Designing a nanobody against a DUF2829 protein

The target is a DUF2829 domain-containing protein from Negativicutes: MELKEGLLGFDTAIQLLKDDCKVTREKWVEQGKFIVYQKGYPKGIPCNKNTAEAWGLNEGDLFICNPYLQVRNEDGSHSMYSPSSDDVLAEDWCLYLTDDELAFNGLI

The starting nanobody, numbered sequentially along its chain: EVQLQASGGGFVQPGGSLRLSCAASGYTSSILVMGWFRQAPGKEREFVSAIQLYGSGTTYYADSVKGRFTISRDNSKNTVYLQMNSLRAEDTATYYCAPVAVSRSRRGRGLEDYWGQGTQVTVSS

Modelled complex:
Amino acid sequence: MELKEGLLGFDTAIQLLKDDCKVTREKWVEQGKFIVYQKGYPKGIPCNKNTAEAWGLNEGDLFICNPYLQVRNEDGSHSMYSPSSDDVLAEDWCLYLTDDELAFNGLI
Amino acid sequence: EVQLQASGGGFVQPGGSLRLSCAASGYTSSILVMGWFRQAPGKEREFVSAIQLYGSGTTYYADSVKGRFTISRDNSKNTVYLQMNSLRAEDTATYYCAPVAVSRSRRGRGLEDYWGQGTQVTVSS
């Protein structure tokens, strides 16, 4: 991974997401808002009842799920993340780390 | 490969100050977050402080050191510092710097297991 000293742009945020890091913007930190990369299921997963009903499948039928980005919203819900032009041009991207992650990495 | 050298420890009286340094060399561009950890005899290694090396440099502190310790960075020297003020006997430990594993899928790989030699901090009257 090649990073520029100082500010992080969206290109670097995408590289971090694909490396299974949580990313956020500095202005989102107090909201608890962050993005993750959902790698999907290229070999398929069993569909749940909601998917089966929507697609006319049987519960448990395999379906392929492509990768996408998820956002944890301020209210704690999760949804698909679609970047605005402001997000794409932002230079305040950073890593989102929790106390549990920091404490875990302190163990041998 | 990355090499980390922690230094700056010593003997100090309670209420005193010390400044630790962690110099990194090698493939340092692969380090995103640098942490300070400490281990006292007979105790488990514990988190002290961390700093993101890119972006705004967000900092993190264990509750036991907040307000007394300050982490900072000088990326031009590939060095991270820990300014320790108002030291207490409980701060006596060997201090280590190490990268923080920021990727959940890479946890336990390479950098987060690289502790190197530490630097001894002894706080006693």

Every structure and outcome here is a computer prediction rather than a laboratory measurement.

1. We begin with the nanobody mutations Tyr54Ile, Gly55Asn, Val100Leu and Ser103Lys, which the calculation strongly disfavors. In the starting design, CDR2's Tyr54 rests against target Leu3, Lys4, Glu5 and Leu8, and Gly55 makes a backbone hydrogen bond to target Gly6. In CDR3, Val100 meets target Asn105 and Ser103 bonds to the backbone of target Asp19. The variant has no reliable placement, and we cannot single out a cause.

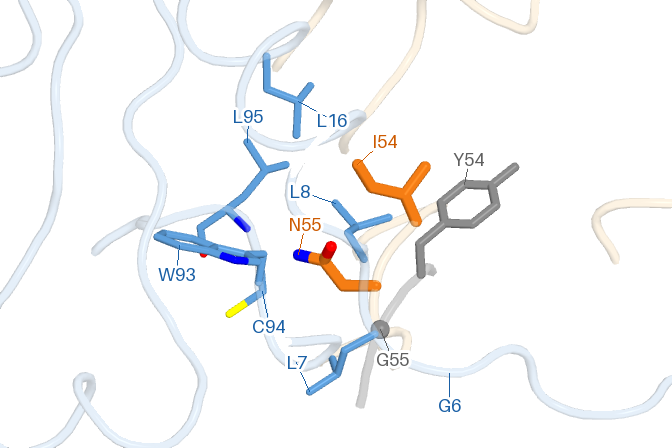
Tyr54Ile and Gly55Asn near target Gly6, Leu8 and Leu95, with old side chains gray, new ones orange and target residues blue. Each close-up shows one of several predicted models, with close polar atoms joined by dashes; the description keeps to bonds found in a majority of the models.

2. Ser29Gly, Leu32Phe, Ser103Tyr and Arg106Leu give a much poorer predicted binder. Leu32, in CDR1, normally lies against target Leu3 and Leu95, where a rigid ring may not fit. Leucine at 106 also cannot keep arginine's salt bridge to target Asp19. No convincing complex emerges, so the starting sequence remains our working design.

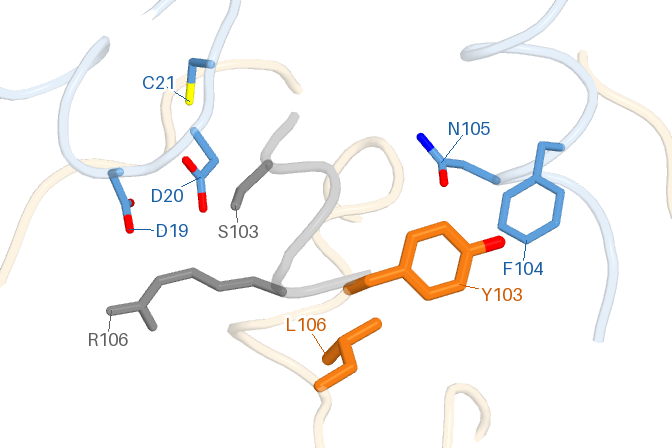
Ser103Tyr and Arg106Leu, overlaid on the earlier pose, near target Asp19, Asp20 and Cys21.

3. Next come Thr58Leu, Arg106Glu and Glu112Tyr, and the modelled interaction gets stronger. Leu58 now brushes target Val29 and Cys94, and Tyr112 grazes target Ile108; neither position had a steady partner before. Framework Glu44 also reaches target Leu107. Glu106 gives up the salt bridge, which therefore seems dispensable. Added nonpolar contact may explain the gain, and all three mutations enter the working design.

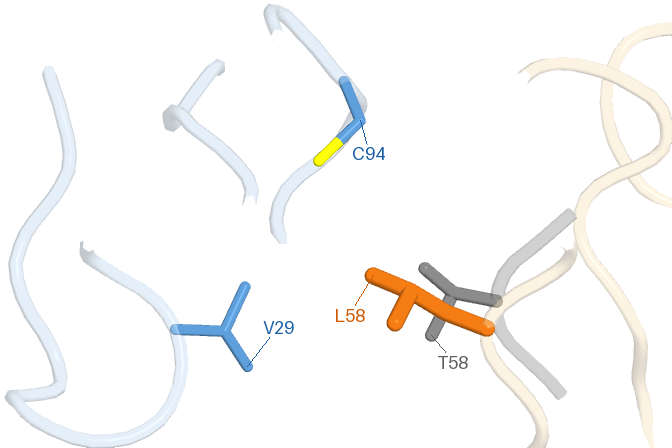
Thr58Leu beside target Val29 and Cys94.

4. With Val33Leu, Gly55Asp and Leu111Tyr, the nanobody is far less likely to bind, by the model. In the working design, Val33 sits on target Leu97, Leu111 on target Ile108, and Gly55 skims target Lys4, Glu5, Gly6 and Glu26. An aspartate could be repelled by those glutamates, but without a trustworthy pose that is a guess.

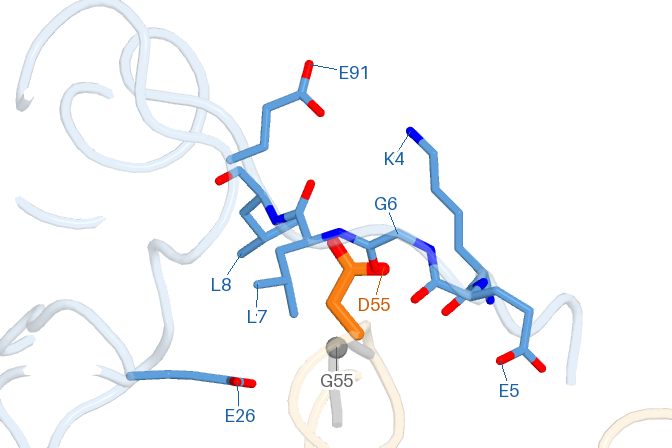
Gly55Asp, overlaid on the earlier pose, near target Glu5, Gly6 and Glu26.

5. Gly55Asp returns with Ala101Ser, Leu111Ser and Tyr112Trp, a set predicted to impair binding severely. The model cannot settle on a complex. Ala101 has been bonding through its backbone to target Asn105, and a small polar serine at 111 would give up leucine's nonpolar contact with target Ile108. Still, suspicion falls on the mutation shared with round 4.

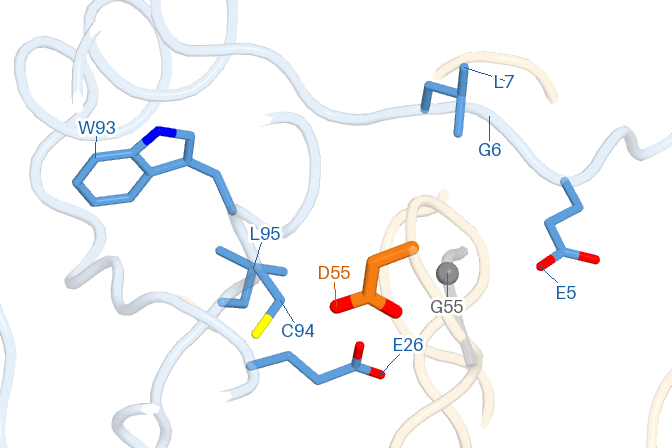
Gly55Asp with target Glu5, Gly6 and Glu26.

6. For Gln52Ile, Tyr54Gln, Gly55Gln and Val102Trp, the modelled interaction gets far weaker. Gln52 hydrogen-bonds to the backbone of target Leu95, which an isoleucine side chain cannot do. Val102 nestles against target Cys21, Leu95 and Leu97, possibly too snug a site for tryptophan. With the docking uncertain, neither idea can be checked.

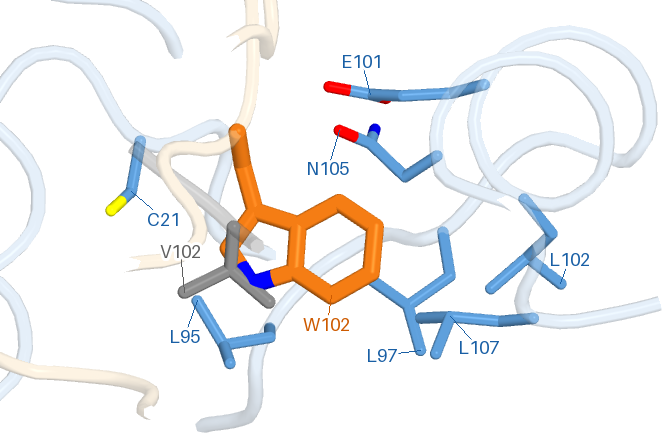
Val102Trp near target Cys21, Leu95 and Leu97.

7. The calculation heavily disfavors Thr28Val, Ala50Lys, Gly55Thr and Ser103Met, and finds no dependable pose. Valine lacks the hydroxyl with which Thr28 bonds to the backbone of target Met1. Lysine brings length and charge to a spot where Ala50 just reaches target Leu102. And once again, position 55 acquires a side chain.

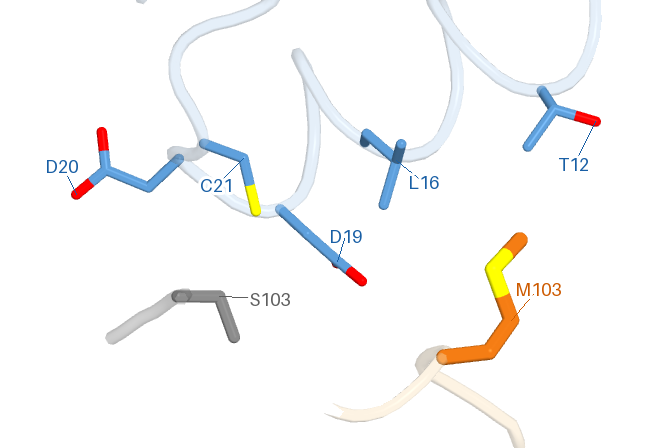
Ser103Met, overlaid on the earlier pose, near target Leu16, Asp19 and Cys21.

8. Now we try Leu32Phe, Leu53Tyr, Tyr54Trp and Leu58Trp. The result is a far poorer predicted binder. Before the mutations, Leu32 touches target Leu95, Leu53 touches target Met1 and Leu3, and Tyr54 touches target Leu8. Each replacement is a larger aromatic, so crowding might explain why no clear pose survives.

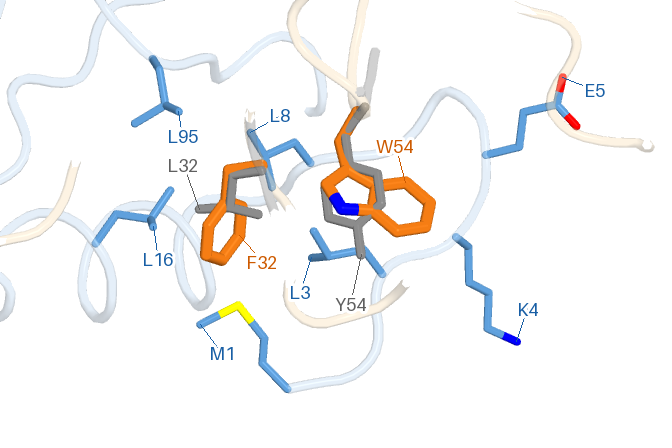
Tyr54Trp and Leu32Phe near target Leu3, Leu8 and Leu95.

9. Tyr112Glu, on its own, restores the original residue and is favored by the calculation. Glu112 has no steady partner, and the light touch on target Ile108 disappears. Elsewhere, framework Tyr61 gains a backbone hydrogen bond to target Asp99, Lys66 forms a salt bridge with that same aspartate, and Glu44 leaves target Leu107. The benefit seems indirect, and it suggests that round 3 owed its gain to Leu58, Glu106 or both. We carry Glu112 forward.

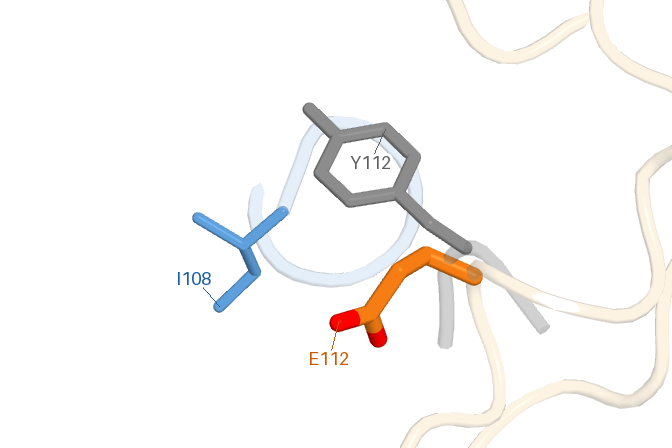
Tyr112Glu with target Ile108.

10. Together, Leu32Ile, Gln52Tyr, Val100Met and Val102Met make the nanobody much less likely to bind, by the model. The original residues face the target's leucines: Leu32 meets Leu16 and Leu95, Gln52 bonds to Leu95's backbone, Val100 grazes Leu102, and Val102 covers Leu97. The variant finds no secure placement, which hints that shape matters here as well as hydrophobicity.

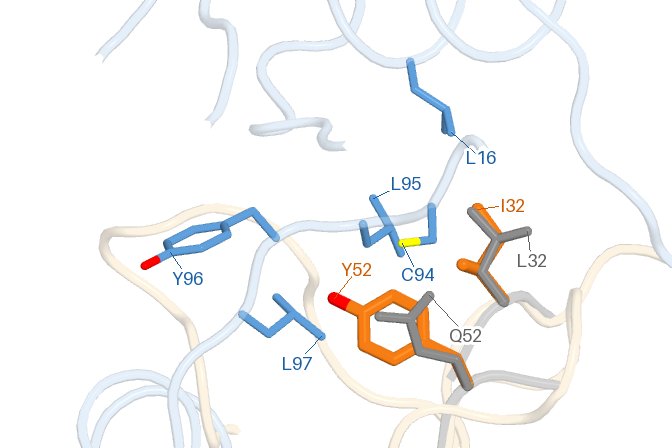
Gln52Tyr and Leu32Ile, overlaid on the earlier pose, near target Leu16, Leu95 and Leu97.

11. Ser29Gly, Gly108Glu, Arg109Leu and Glu112Tyr leave predicted binding about the same. None of these positions holds a steady contact before or after, which probably explains the tolerance. Nanobody Tyr27 picks up target Glu2, while Tyr61 loses its bond to target Asp99. Tyr112 carries no evident penalty in this company, and we keep the working design as it is.

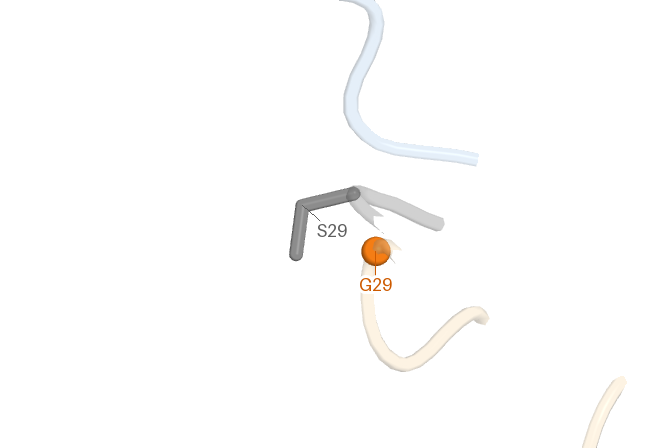
Ser29Gly, with no target residue close enough to be drawn.

12. Ser103His, alone, is neither favored nor disfavored by the calculation. Serine hydrogen-bonds to target Asp19; histidine stays against that residue and bonds to its backbone. Nanobody Arg104 trades a backbone bond with target Asp19 for bonds to target Asp20 and Tyr37, and Val102 moves from target Leu97 to Cys21. These exchanges appear to cancel, and the mutation is not kept.

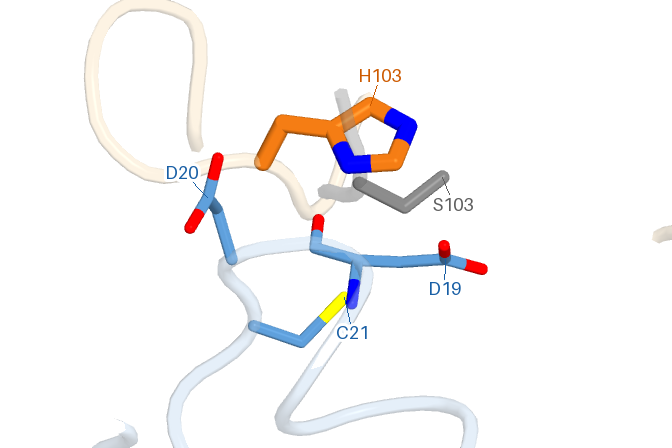
Ser103His beside target Asp19, Asp20 and Cys21.

13. Ser103His now joins Ser30Asn, Tyr54Leu and Ser56Thr, and the combination is predicted to improve binding. The pose shifts. Leu54 lies against target Leu8 and Leu16, where tyrosine met Gly6 and Leu8. Thr56 keeps a hydrogen bond to target Glu26 and pairs its backbone with target Gly6, while Gly55 gains a backbone bond to target Lys4. His103 contacts target Asp19 and Cys21; Asn30 has no steady partner. Since histidine alone was neutral, a better-seated CDR2 is a plausible explanation, though no mutation there is tested separately. All four go into the working design.

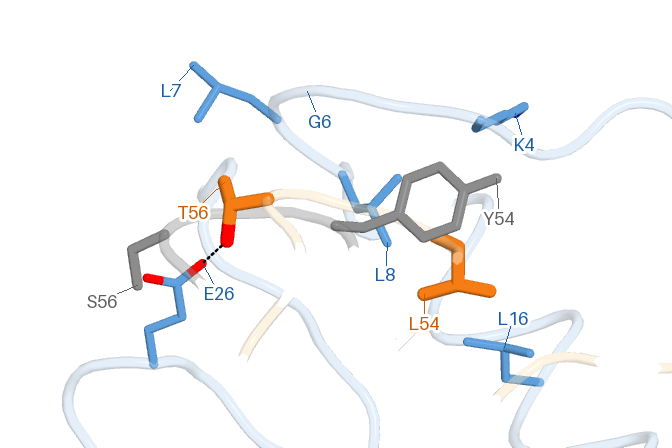
Tyr54Leu and Ser56Thr near target Gly6, Leu8, Leu16 and Glu26.

14. With Gln52Ser, Gly55Ser and Thr56Ser, the modelled interaction weakens sharply and the pose becomes unreliable. Serine is probably too short to replace Gln52's bond to target Leu95. Gly55 has been pairing with the backbone of target Lys4 and Gly6, an approach that even a small side chain might obstruct. Serine at 56 is less suspect, since earlier working designs carry it.

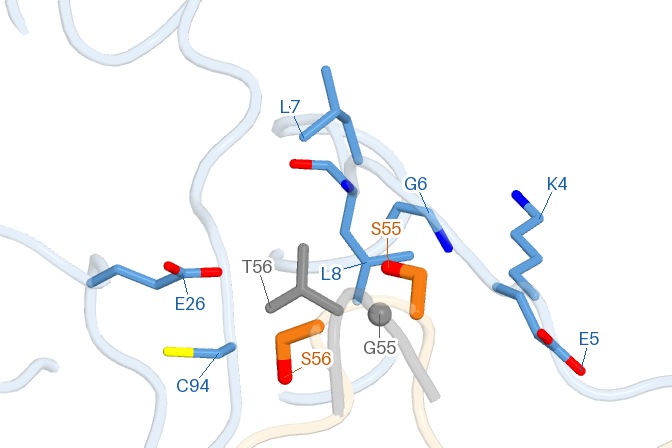
Gly55Ser and Thr56Ser, overlaid on the earlier pose, near target Lys4, Gly6 and Glu26.

15. Val33Ile adds just one methyl group, and it is predicted to impair binding greatly. Valine touches target Leu97; isoleucine reaches both Leu95 and Leu97. But the nanobody shifts, with framework Phe47 sliding from target Leu102 and Ala103 to Gly106 and Leu107, and Phe37 losing target Gly106. We infer that the extra bulk buys local contact at the expense of the overall fit.

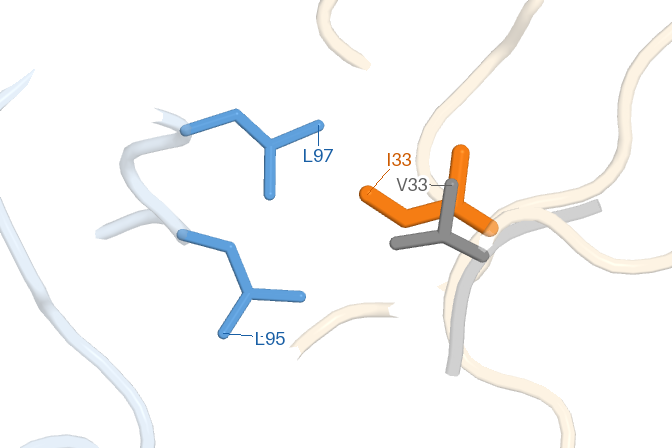
Val33Ile against target Leu95 and Leu97.

16. Val33Asn, Leu58Arg and Gly108Lys yield a much poorer predicted binder, with no credible pose. Asparagine puts a polar amide where Val33 meets target Leu97, and arginine replaces a leucine resting on target Glu26 and Cys94. Gly108 has no steady contact, so the other two mutations are likelier causes.

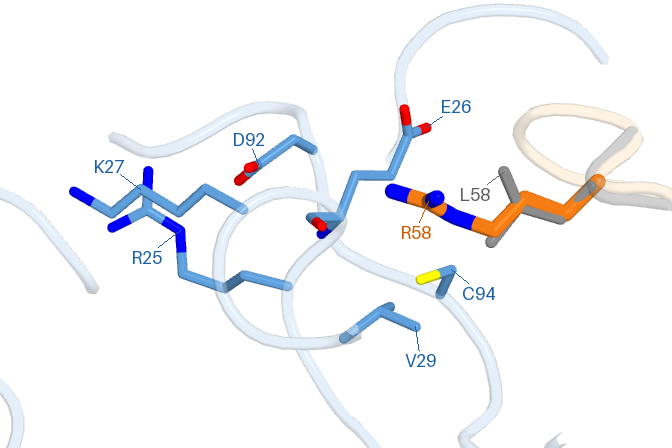
Leu58Arg, overlaid on the earlier pose, near target Glu26, Val29 and Cys94.

The best design overall comes from round 13. It carries Ser30Asn, Tyr54Leu, Ser56Thr, Thr58Leu, Ser103His and Arg106Glu, has a confidently modelled interface, and is a far better predicted binder than the start.

Its sequence is: EVQLQASGGGFVQPGGSLRLSCAASGYTSNILVMGWFRQAPGKEREFVSAIQLLGTGLTYYADSVKGRFTISRDNSKNTVYLQMNSLRAEDTATYYCAPVAVHRSERGRGLEDYWGQGTQVTVSS

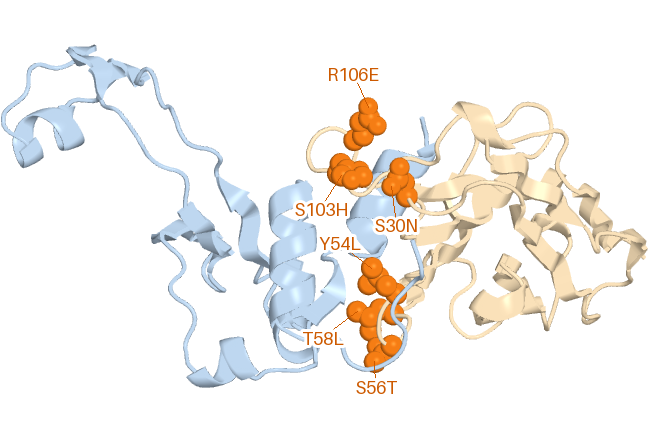
The whole final complex, with the target pale blue, the nanobody pale orange and side chains that differ from the start as orange spheres.

So what does this target want? The predictions favor modest aliphatic side chains against its leucines: nanobody Leu32 on Leu95, Val33 and Val102 on Leu97, Leu53 on Leu3, and Leu54 on Leu8 and Leu16. Framework Phe47 and Tyr60 cover target Leu102, and Leu58 rests on target Glu26 and Cys94.

They also favor well-placed polar partners. In CDR2, Gln52 bonds to the backbone of target Leu95, Gly55 and Thr56 pair with the backbone at target Lys4 and Gly6, and a hydroxyl at 56 serves target Glu26. The target's Asp19 takes a hydrogen bond from serine or histidine at 103, while its Glu5, Asp20 and Asp99 form salt bridges with nanobody Arg73, Arg104 and Lys66.

The clearest thing to avoid is extra bulk at position 33. The predictions also argue against replacing Gly55 or Gln52, or crowding CDR1 and CDR2 with larger aromatics, although those mutations are only ever tested alongside others.